Mutations in a minibinder designed against a deazaflavin-dependent oxidoreductase

The target was a deazaflavin-dependent oxidoreductase of the nitroreductase family, from Mycobacteriales. The sequence used, which may be one domain of the protein, was: MGTGDLPAPVERARNPFIHSPRGGRTLSALQAPLFRLRTPANFGILTTTGRKSGKPRSRCVRAVLDGDRAYLVMLGPIMTGLPKEQSIAAWLRNIRADPKVRLKIPGGTRTGVAREITDPVEAAHARQIYTTAVKPFDYAEYRFHVAGRPTRAKIQRLHQHWFDNGIPVVIDLTPV

The site was formed by two helical regions and their neighboring loops. The starting binder, a 75-residue minibinder, faced it with its third and fourth helices.

Starting sequence: MKIKDLAKMNPSELIALIDELISSPGITEDEKTVLEILKAAAEKVKKDVGDDNPTLEMLKDAVEFIMKEKEERAQ

Modelled complex:
């Protein structure tokens, strides 16, 4: 999940938050196939249109639902340590070229329109939703990124850090 | 099974606990989904000689959270 925006082996080798490459690799390798069957709360599979290929491109993402909106954060700057403009993940580049997306979440696959959050009032609301939502799989995923036993507070601080230092994105989901 | 026993479980014992939890009354659909993911990971840890403690610890932390949430709801 946390490495779905970047090439996994390179990202994990350079990410100071990954504690054990072998352990993290086992859970990460199981995420994609199992998520295709069912996704846990707060997680999904994002499908974008490849900017150059025109073909669908899918990634496991943390996506927190709030009614007909889903909040995500592009983690490139955090994972690379580079300025935001030098670390834009492929899925966000795809969204900038074609904002129509699909998001597989609990209950099924939804379509929607993705956009970067630029309005400060919207950003504050998204931040609150994104960081306060803690569900069972967040505990497993926390250990993938950070040493030590997860707690609700530590998970919330991790997601605050991601939101504050990454690029927040919202998907306006087509109402069901 | 008690939460304090969790720390000492090997992958086979963890798998058995997960199966028990999946079948238990009061488990939510999201918790069942997560438990099935955790079970698949534990099966891989069991099968792959030399898997390390961080993978098993990650699984246990998630199982512990689910057990605590389930217990809280039962009150």
């Amino acid at each position: 999940m946390g490495t779905g925006d970047l090439p996994a082996p390179v990202e994990r080798a350079r990410n100071p938050f990954i504690h054990s490459p072998r352990g993290g690799r086992t859970l990460s390798a199981l995420q994609a196939p199992l998520f295709r069957l069912r996704t846990p709360a707060n997680f999904g599979i994002l499908t974008t249109t490849g900017r150059k290929s025109g073909k669908p491109r899918s990634r496991c993402v943390r996506a927190v639902l709030d009614g007909d909106r889903a909040y995500l954060v592009m983690l490139g700057p955090i994972m690379t340590g580079l300025p935001k403009e030098q670390s834009i993940a492929a899925w966000l580049r795809n969204i900038r070229a074609d904002p129509k997306v699909r998001l597989k979440i609990p209950g099924g696959t939804r379509t929607g329109v993705a956009r970067e959050i630029t309005d400060p009032v919207e950003a504050a609301h998204a931040r609150q939703i994104y960081t306060t939502a803690v569900k069972p799989f967040d505990y497993a995923e926390y250990r993938f990124h950070v040493a030590g036993r997860p707690t609700r507070a530590k998970i919330q601080r991790l997601h605050q850090h991601w939101f504050d230092n990454g690029i927040p994105v919202v998907i306006d989901l087509t109402p069901v | 099974m008690k939460i304090k026993d969790l720390a000492k479980m090997n992958p086979s014992e963890l798998i058995a606990l997960i199966d028990e939890l999946i079948s238990s009354p009061g488990i939510t659909e999201d918790e069942k989904t997560v438990l099935e993911i955790l079970k698949a990971a534990a099966e891989k840890v069991k099968k792959d000689v030399g898997d390390d403690n961080p993978t098993l610890e990650m699984l246990k932390d998630a199982v512990e959270f689910i057990m605590k949430e389930k217990e809280e709801r039962a009150q």

All structures and binding effects were computed, not measured. Each design was made from, and compared with, the best design so far, termed the template. Mutations always refer to the binder.

1. The first design carried Pro54Val/Phe65Val, both in helix 4. Pro54 had packed against target Ser20, and Phe65 against target Pro136 and Tyr139. When it came to predicted binding, the pair brought a large improvement and became the template. Val54 only grazed Ser20, while Val65 kept Tyr139 but left Pro136. These reduced contacts did not explain the gain, although a smaller residue at 65 may have let the helix settle more comfortably.

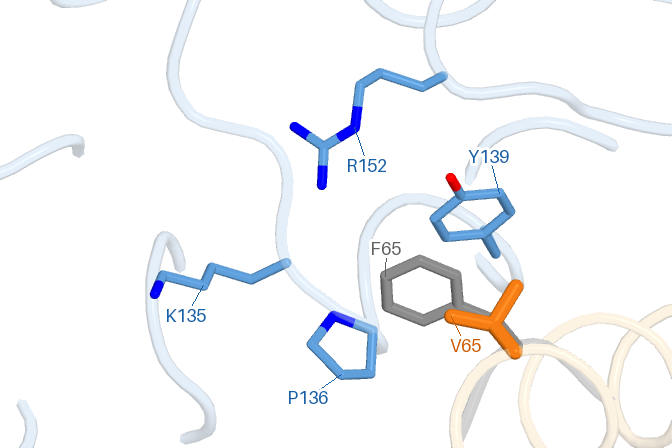
Phe65Val near target Pro136 and Tyr139, with the old side chain gray, the new one orange and target residues blue. Each close-up shows one of several predicted models, with close polar atoms joined by dashes; a bond that most other predictions lack is treated as absent in the text.

2. In Val34Leu/Ala40Phe/Glu64Gln/Lys68Trp, the first two mutations lay in helix 3, where Val34 had packed on target Pro136 and Phe137, and Ala40 on target Leu34. In helix 4, Glu64 had formed a salt bridge with target Arg149, and Lys68 had sat near that same positive charge. For this variant, modelled binding deteriorated sharply. No reliable pose emerged, so added bulk and the loss of the acid both remained possible causes.

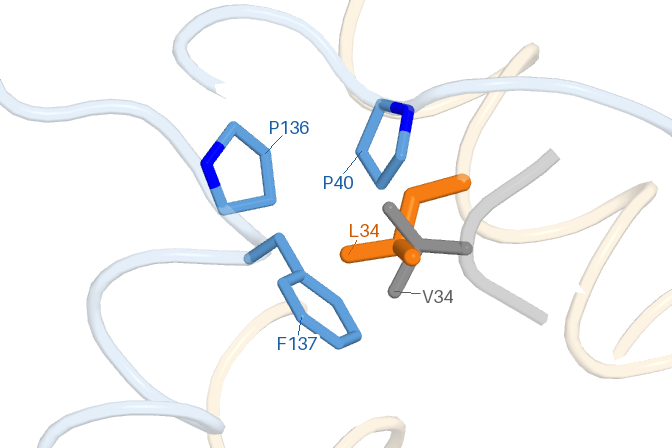
Val34Leu near target Pro40, Pro136 and Phe137.

3. Lys44Ala/Val54Glu/Met58Ile/Ala62Thr altered helices 3 and 4. Lys44 had lain against target Thr26 and Leu30, Val54 had grazed Ser20, Met58 had packed on Leu27, Arg143 and Phe144, and Ala62 on Ala140. The combination appeared beneficial to predicted binding and became the template. Ala44 made little contact, Glu54 rested on target Gly23, and Thr62 stayed on Ala140. Ile58 kept the methionine's partners and added Ala140. A compact branched side chain may have suited this largely nonpolar patch, but its effect was not isolated.

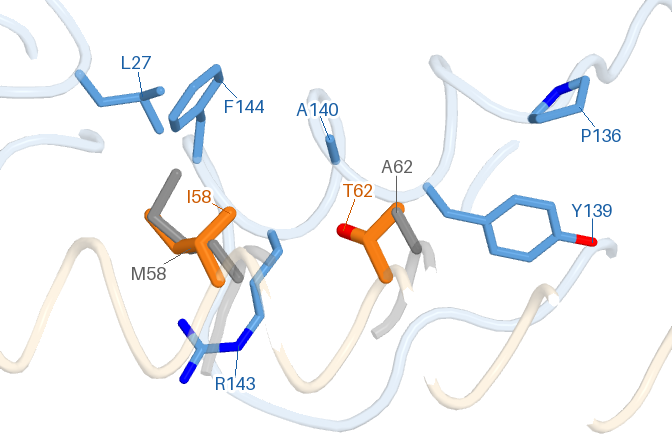
Met58Ile/Ala62Thr near target Leu27, Ala140, Arg143 and Phe144.

4. Ile37Tyr/Ile58Leu replaced an isoleucine in each interface helix. Ile37 had packed on target Leu34, Phe35, Arg38 and Pro40, and Ile58 on Leu27, Ala140, Arg143 and Phe144. In our computational screen, the pair was predicted to weaken binding greatly. Tyr37 reached toward target Leu30, Gln31 and Phe137 and hydrogen-bonded to the Leu27 backbone, abandoning Phe35, Arg38 and Pro40. Leu58 lost Phe144. The new hydrogen bond apparently did not compensate for the poorer fit.

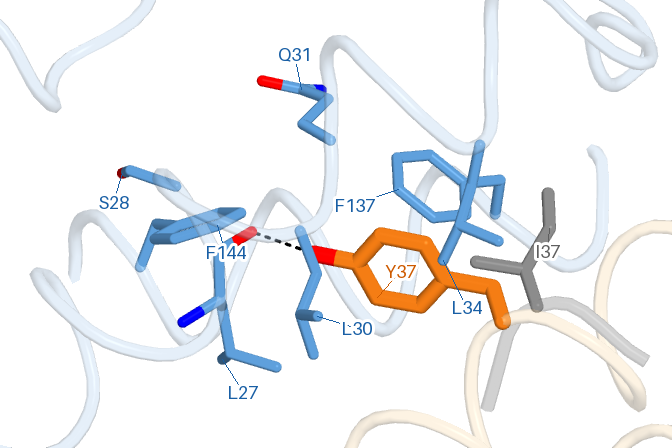
Ile37Tyr near target Leu27, Leu30, Gln31, Leu34 and Phe137.

5. Thr33Asn/Val65Phe changed a helix 3 threonine that had packed on target Arg38, and restored the original ring in place of the valine on target Tyr139. Relative to the template, it was predicted to be detrimental to binding. Asn33 added a hydrogen bond to the target Thr39 backbone and Phe65 regained Pro136, but binder Thr62 lost Ala140. As in design 1, the version with valine at 65 fared better, suggesting a preference for a small side chain, though both comparisons included another mutation.

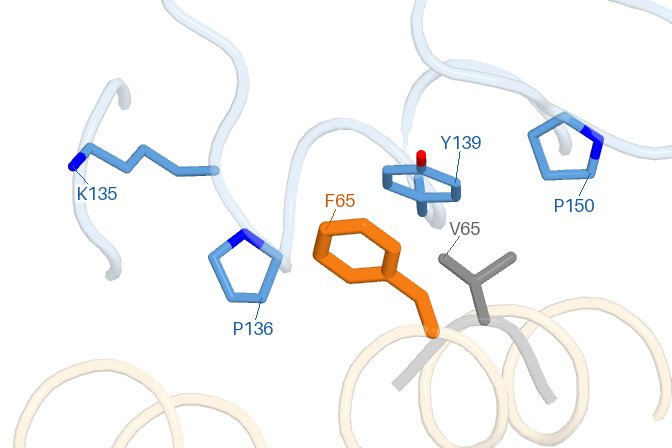
Val65Phe near target Pro136 and Tyr139.

6. Glu54Ala/Glu64Ala removed two acids from helix 4. Glu54 had rested on target Gly23, and Glu64 had paired with target Arg149. As for binding, the prediction became much worse, and the binder could not be placed with confidence. Negative charge plausibly helped it dock on this arginine-rich surface. Design 2 had also lost both Glu64 and a defined pose.

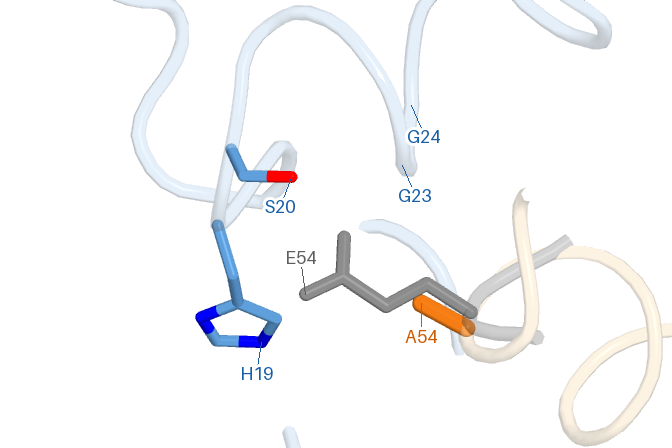
Glu54Ala laid onto the template's pose, near target Ser20 and Gly23.

7. Asp48Gln/Asp52Leu/Glu69Ser changed the loop between helices 3 and 4, and the far end of helix 4. Asp48 had brushed target Thr26, Asp52 had hydrogen-bonded to it, and Glu69 had brushed target Tyr139. For this variant, computed binding deteriorated severely, leaving no dependable pose. Because a leucine side chain cannot form hydrogen bonds, position 52 was a likely contributor, as was the overall loss of negative charge.

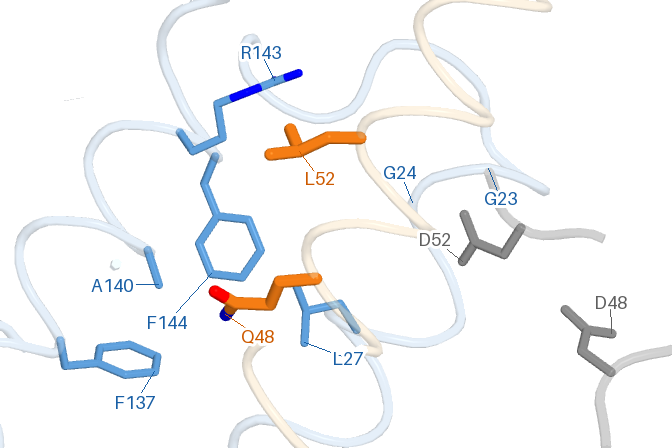
Asp48Gln/Asp52Leu laid onto the template's pose, with target Gly23, Gly24, Leu27 and Arg143.

8. Ile58Tyr/Asp61Trp placed aromatic residues on adjacent turns of helix 4. Ile58 had sat among target Leu27, Ala140, Arg143 and Phe144, and Asp61 had formed a salt bridge with Arg143. The pair appeared strongly detrimental to predicted binding. Tyr58 kept Arg143 but left the nonpolar patch, touching target Pro150 and hydrogen-bonding to the backbone of Val146 and Gly148. Trp61 lay along target Gly148, Arg149 and Pro150. The rings were probably too large for the original sites.

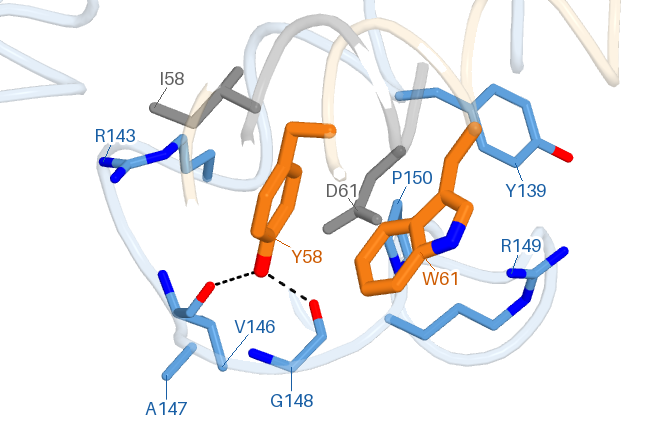
Ile58Tyr/Asp61Trp near target Arg143, Val146, Gly148, Arg149 and Pro150.

9. Asp48Met/Glu69Gln revisited two acids that had only skimmed target Thr26 and Tyr139, respectively. Our screen predicted that binding would stay about the same, and the template was kept. Met48 lightly touched target Arg25 and Thr26, and Gln69 lightly touched Pro136 and Tyr139. Both positions thus seemed tolerant in this template, which pointed further to Asp52Leu as the problem in design 7.

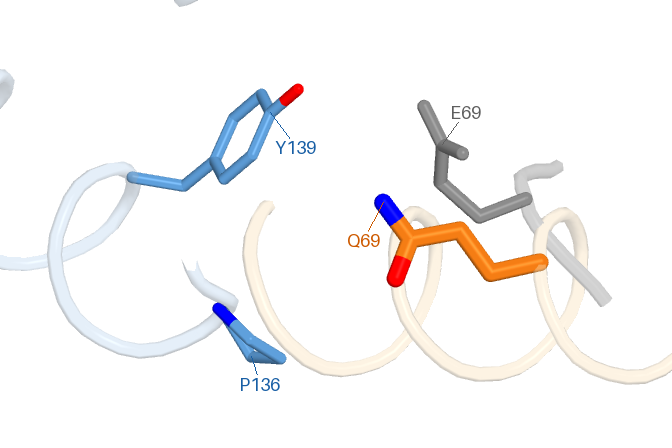
Glu69Gln near target Pro136 and Tyr139.

10. In Ala41Ile/Lys68Arg, the binder's helix 3 alanine had scarcely reached target Leu27, Leu30 and Leu34, and Lys68 had been close to target Arg149. Compared with the template, the pair was expected to benefit binding, and it was carried forward. Ile41 packed against these leucines, probably filling space that alanine had left open. Arg68 lay against Arg149 despite their like charges. Binder Asp48 gained a salt bridge with target Arg25, while Glu64 lost its bridge with Arg149, so that pairing was not needed in every pose.

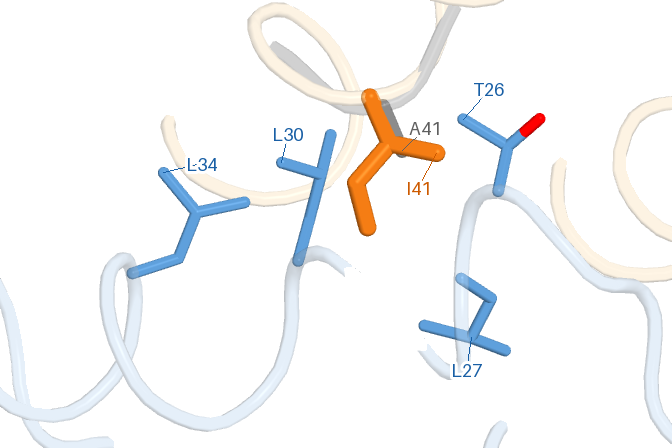
Ala41Ile near target Leu27, Leu30 and Leu34.

11. Glu36Ala/Glu57Asp/Ile66Ala shortened side chains on both helices. Glu36 had packed on target Arg38, Glu57 had grazed Arg143, and Ile66 had packed on Pro136. In terms of predicted binding, the design was far worse. Ala36 hardly reached Arg38, Asp57 remained marginal, and Ala66 made no lasting contact. Binder Asp30 and Glu31 also left Pro136. Lost packing at positions 36 and 66 was the likeliest reason.

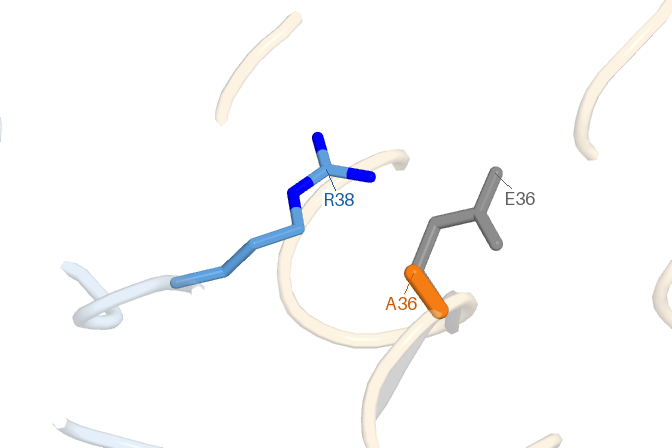
Glu36Ala beside target Arg38.

12. Ile37Val/Arg68Phe trimmed the isoleucine that had packed on target Leu34, Phe35, Arg38 and Pro40, and replaced the arginine lying against target Arg149. For this variant, modelled binding declined. Val37 retained only Leu34, and Phe68 found no steady partner. Together with design 4, this suggested that position 37 was size-selective, with valine too short and tyrosine too large.

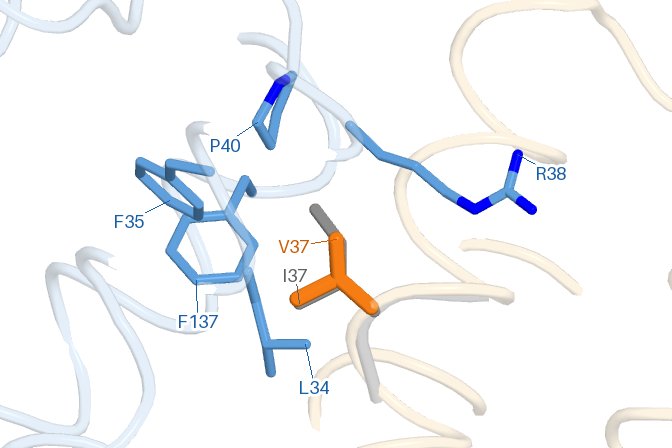
Ile37Val near target Leu34, Phe35, Arg38 and Pro40.

13. Glu31Leu/Glu36Phe/Asp52Glu changed two helix 3 acids, which had packed on target Pro136 and Arg38, respectively, and the loop aspartate. In this template Asp52 had hydrogen-bonded to the backbone of target Arg25 and Thr26 and to the Thr26 side chain. The combination appeared highly detrimental to computed binding. Leu31 kept Pro136, and Phe36 spread over target Leu34, Leu37 and Arg38, but Glu52 held no stable contact. Since glutamate preserved the charge, the short reach of aspartate probably mattered for this hydrogen-bond network.

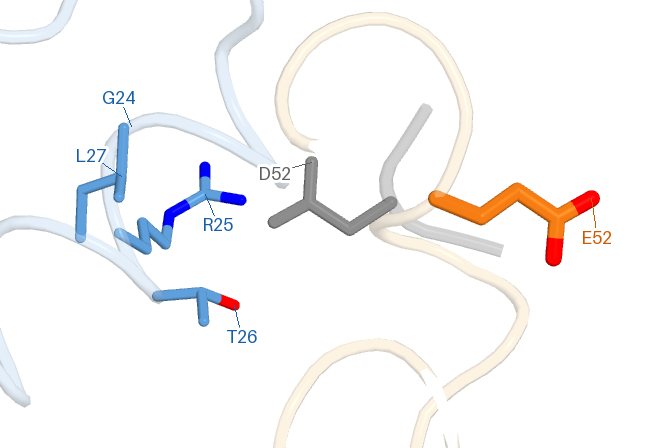
Asp52Glu near target Gly24, Arg25 and Thr26.

14. Ile22Leu/Ser23Ala/Asp61Ile combined two mutations in helix 2, which had made no steady target contact, with replacement of the aspartate paired with target Arg143. In our screen, the design was predicted to strengthen binding, and it became the template. Leu22 and Ala23 stayed off the interface. Ile61 packed on Arg143 and target Pro150, and binder Glu64 regained its salt bridge with Arg149. Nonpolar packing may have outweighed an exposed ion pair, although an indirect effect of helix 2 could not be excluded.

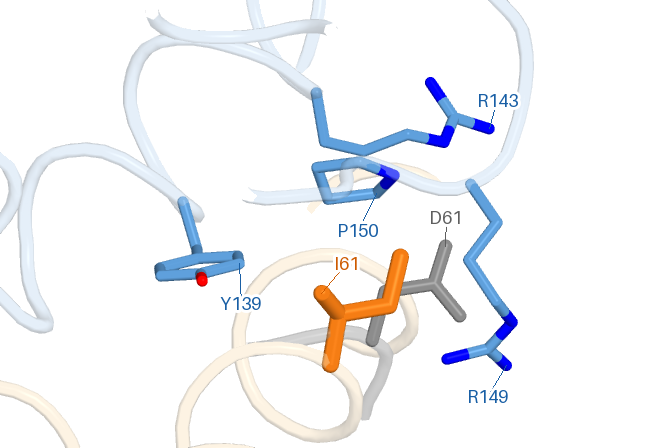
Asp61Ile near target Arg143, Arg149 and Pro150.

15. Asp48Asn/Asp52Ser/Glu57Trp/Ile61Met altered the loop and helix 4. Asp48 had paired with target Arg25, Asp52 had hydrogen-bonded to Arg25 and Thr26, Glu57 had grazed Arg143, and Ile61 had packed on Arg143 and Pro150. Relative to the template, a large loss of binding was predicted. Both loop residues disengaged, and binder Val45 lost target Thr26. Trp57 covered Arg143, Arg149 and Pro150, while Met61 shifted to Arg149. The new aromatic packing apparently could not replace the loop's polar contacts.

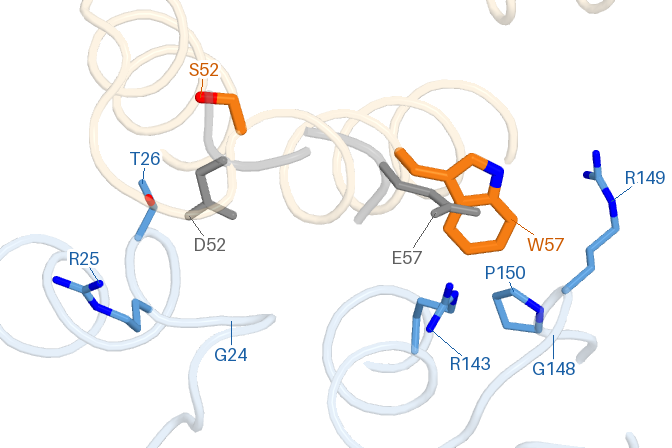
Asp52Ser/Glu57Trp near target Arg25, Thr26, Arg143, Arg149 and Pro150.

16. Thr33Trp/Thr55Asn replaced a threonine in each helix. Thr33 had packed on target Arg38, and Thr55 had packed on target Thr26 and Leu27 while hydrogen-bonding to the Leu27 backbone. Here predicted binding got much worse, and no credible pose was obtained. Tryptophan may have crowded the target loop beside Arg38, or asparagine may have failed to reproduce threonine's combined packing and hydrogen bonding.

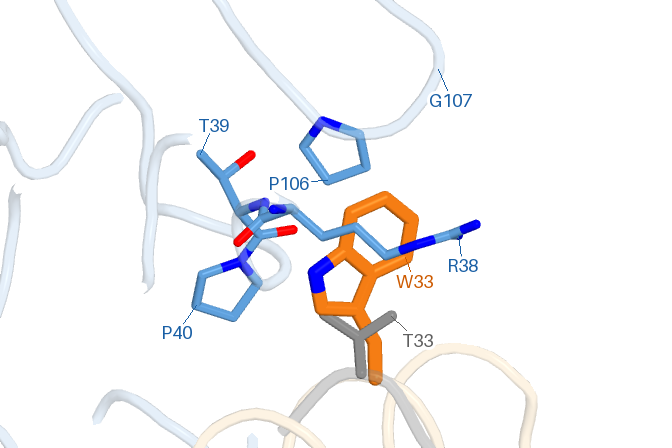
Thr33Trp near target Arg38, Thr39 and Pro40.

Design 14 was the best overall, with a confidently modelled interface and much better predicted binding than the start. It had accumulated Ile22Leu/Ser23Ala/Ala41Ile/Lys44Ala/Pro54Glu/Met58Ile/Asp61Ile/Ala62Thr/Phe65Val/Lys68Arg.

Final sequence: MKIKDLAKMNPSELIALIDELLASPGITEDEKTVLEILKAIAEAVKKDVGDDNETLEILKITVEVIMREKEERAQ

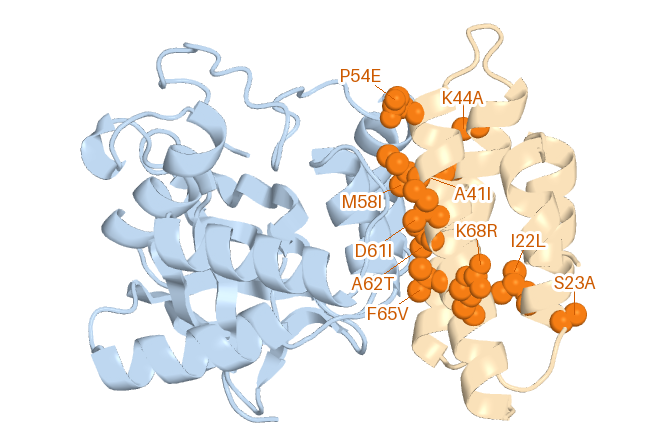
The final complex, with the target pale blue, the binder pale orange and side chains that differ from the start as orange spheres.

For this target, the predictions favored medium-sized, branched nonpolar residues at the center of the interface. Binder Ile37 and Ile41 covered the target surface running from Leu27 to Pro40, Ile58 sat among Leu27, Ala140 and Phe144, and Ile61 lay on Arg143 and Pro150. Val65 covered target Tyr139, and Val34 and Ile66 met target Pro136.

Around this core, the predictions favored short polar residues and acids. Every design that replaced binder Asp52, which hydrogen-bonded to target Arg25 and Thr26, fared far worse. The best design also kept Thr55 on target Leu27 and Thr33 and Glu36 on target Arg38, while Asp48, Glu54 and Glu64 paired with target Arg25, Arg143 and Arg149, respectively.

The predictions disfavored aromatic residues at binder positions 33, 37, 58, 61 and 65, shorter side chains at 37 and 66, and removal of the acids at 54 and 64 together. Because mutations were always made in groups, these preferences for individual positions remained inferences.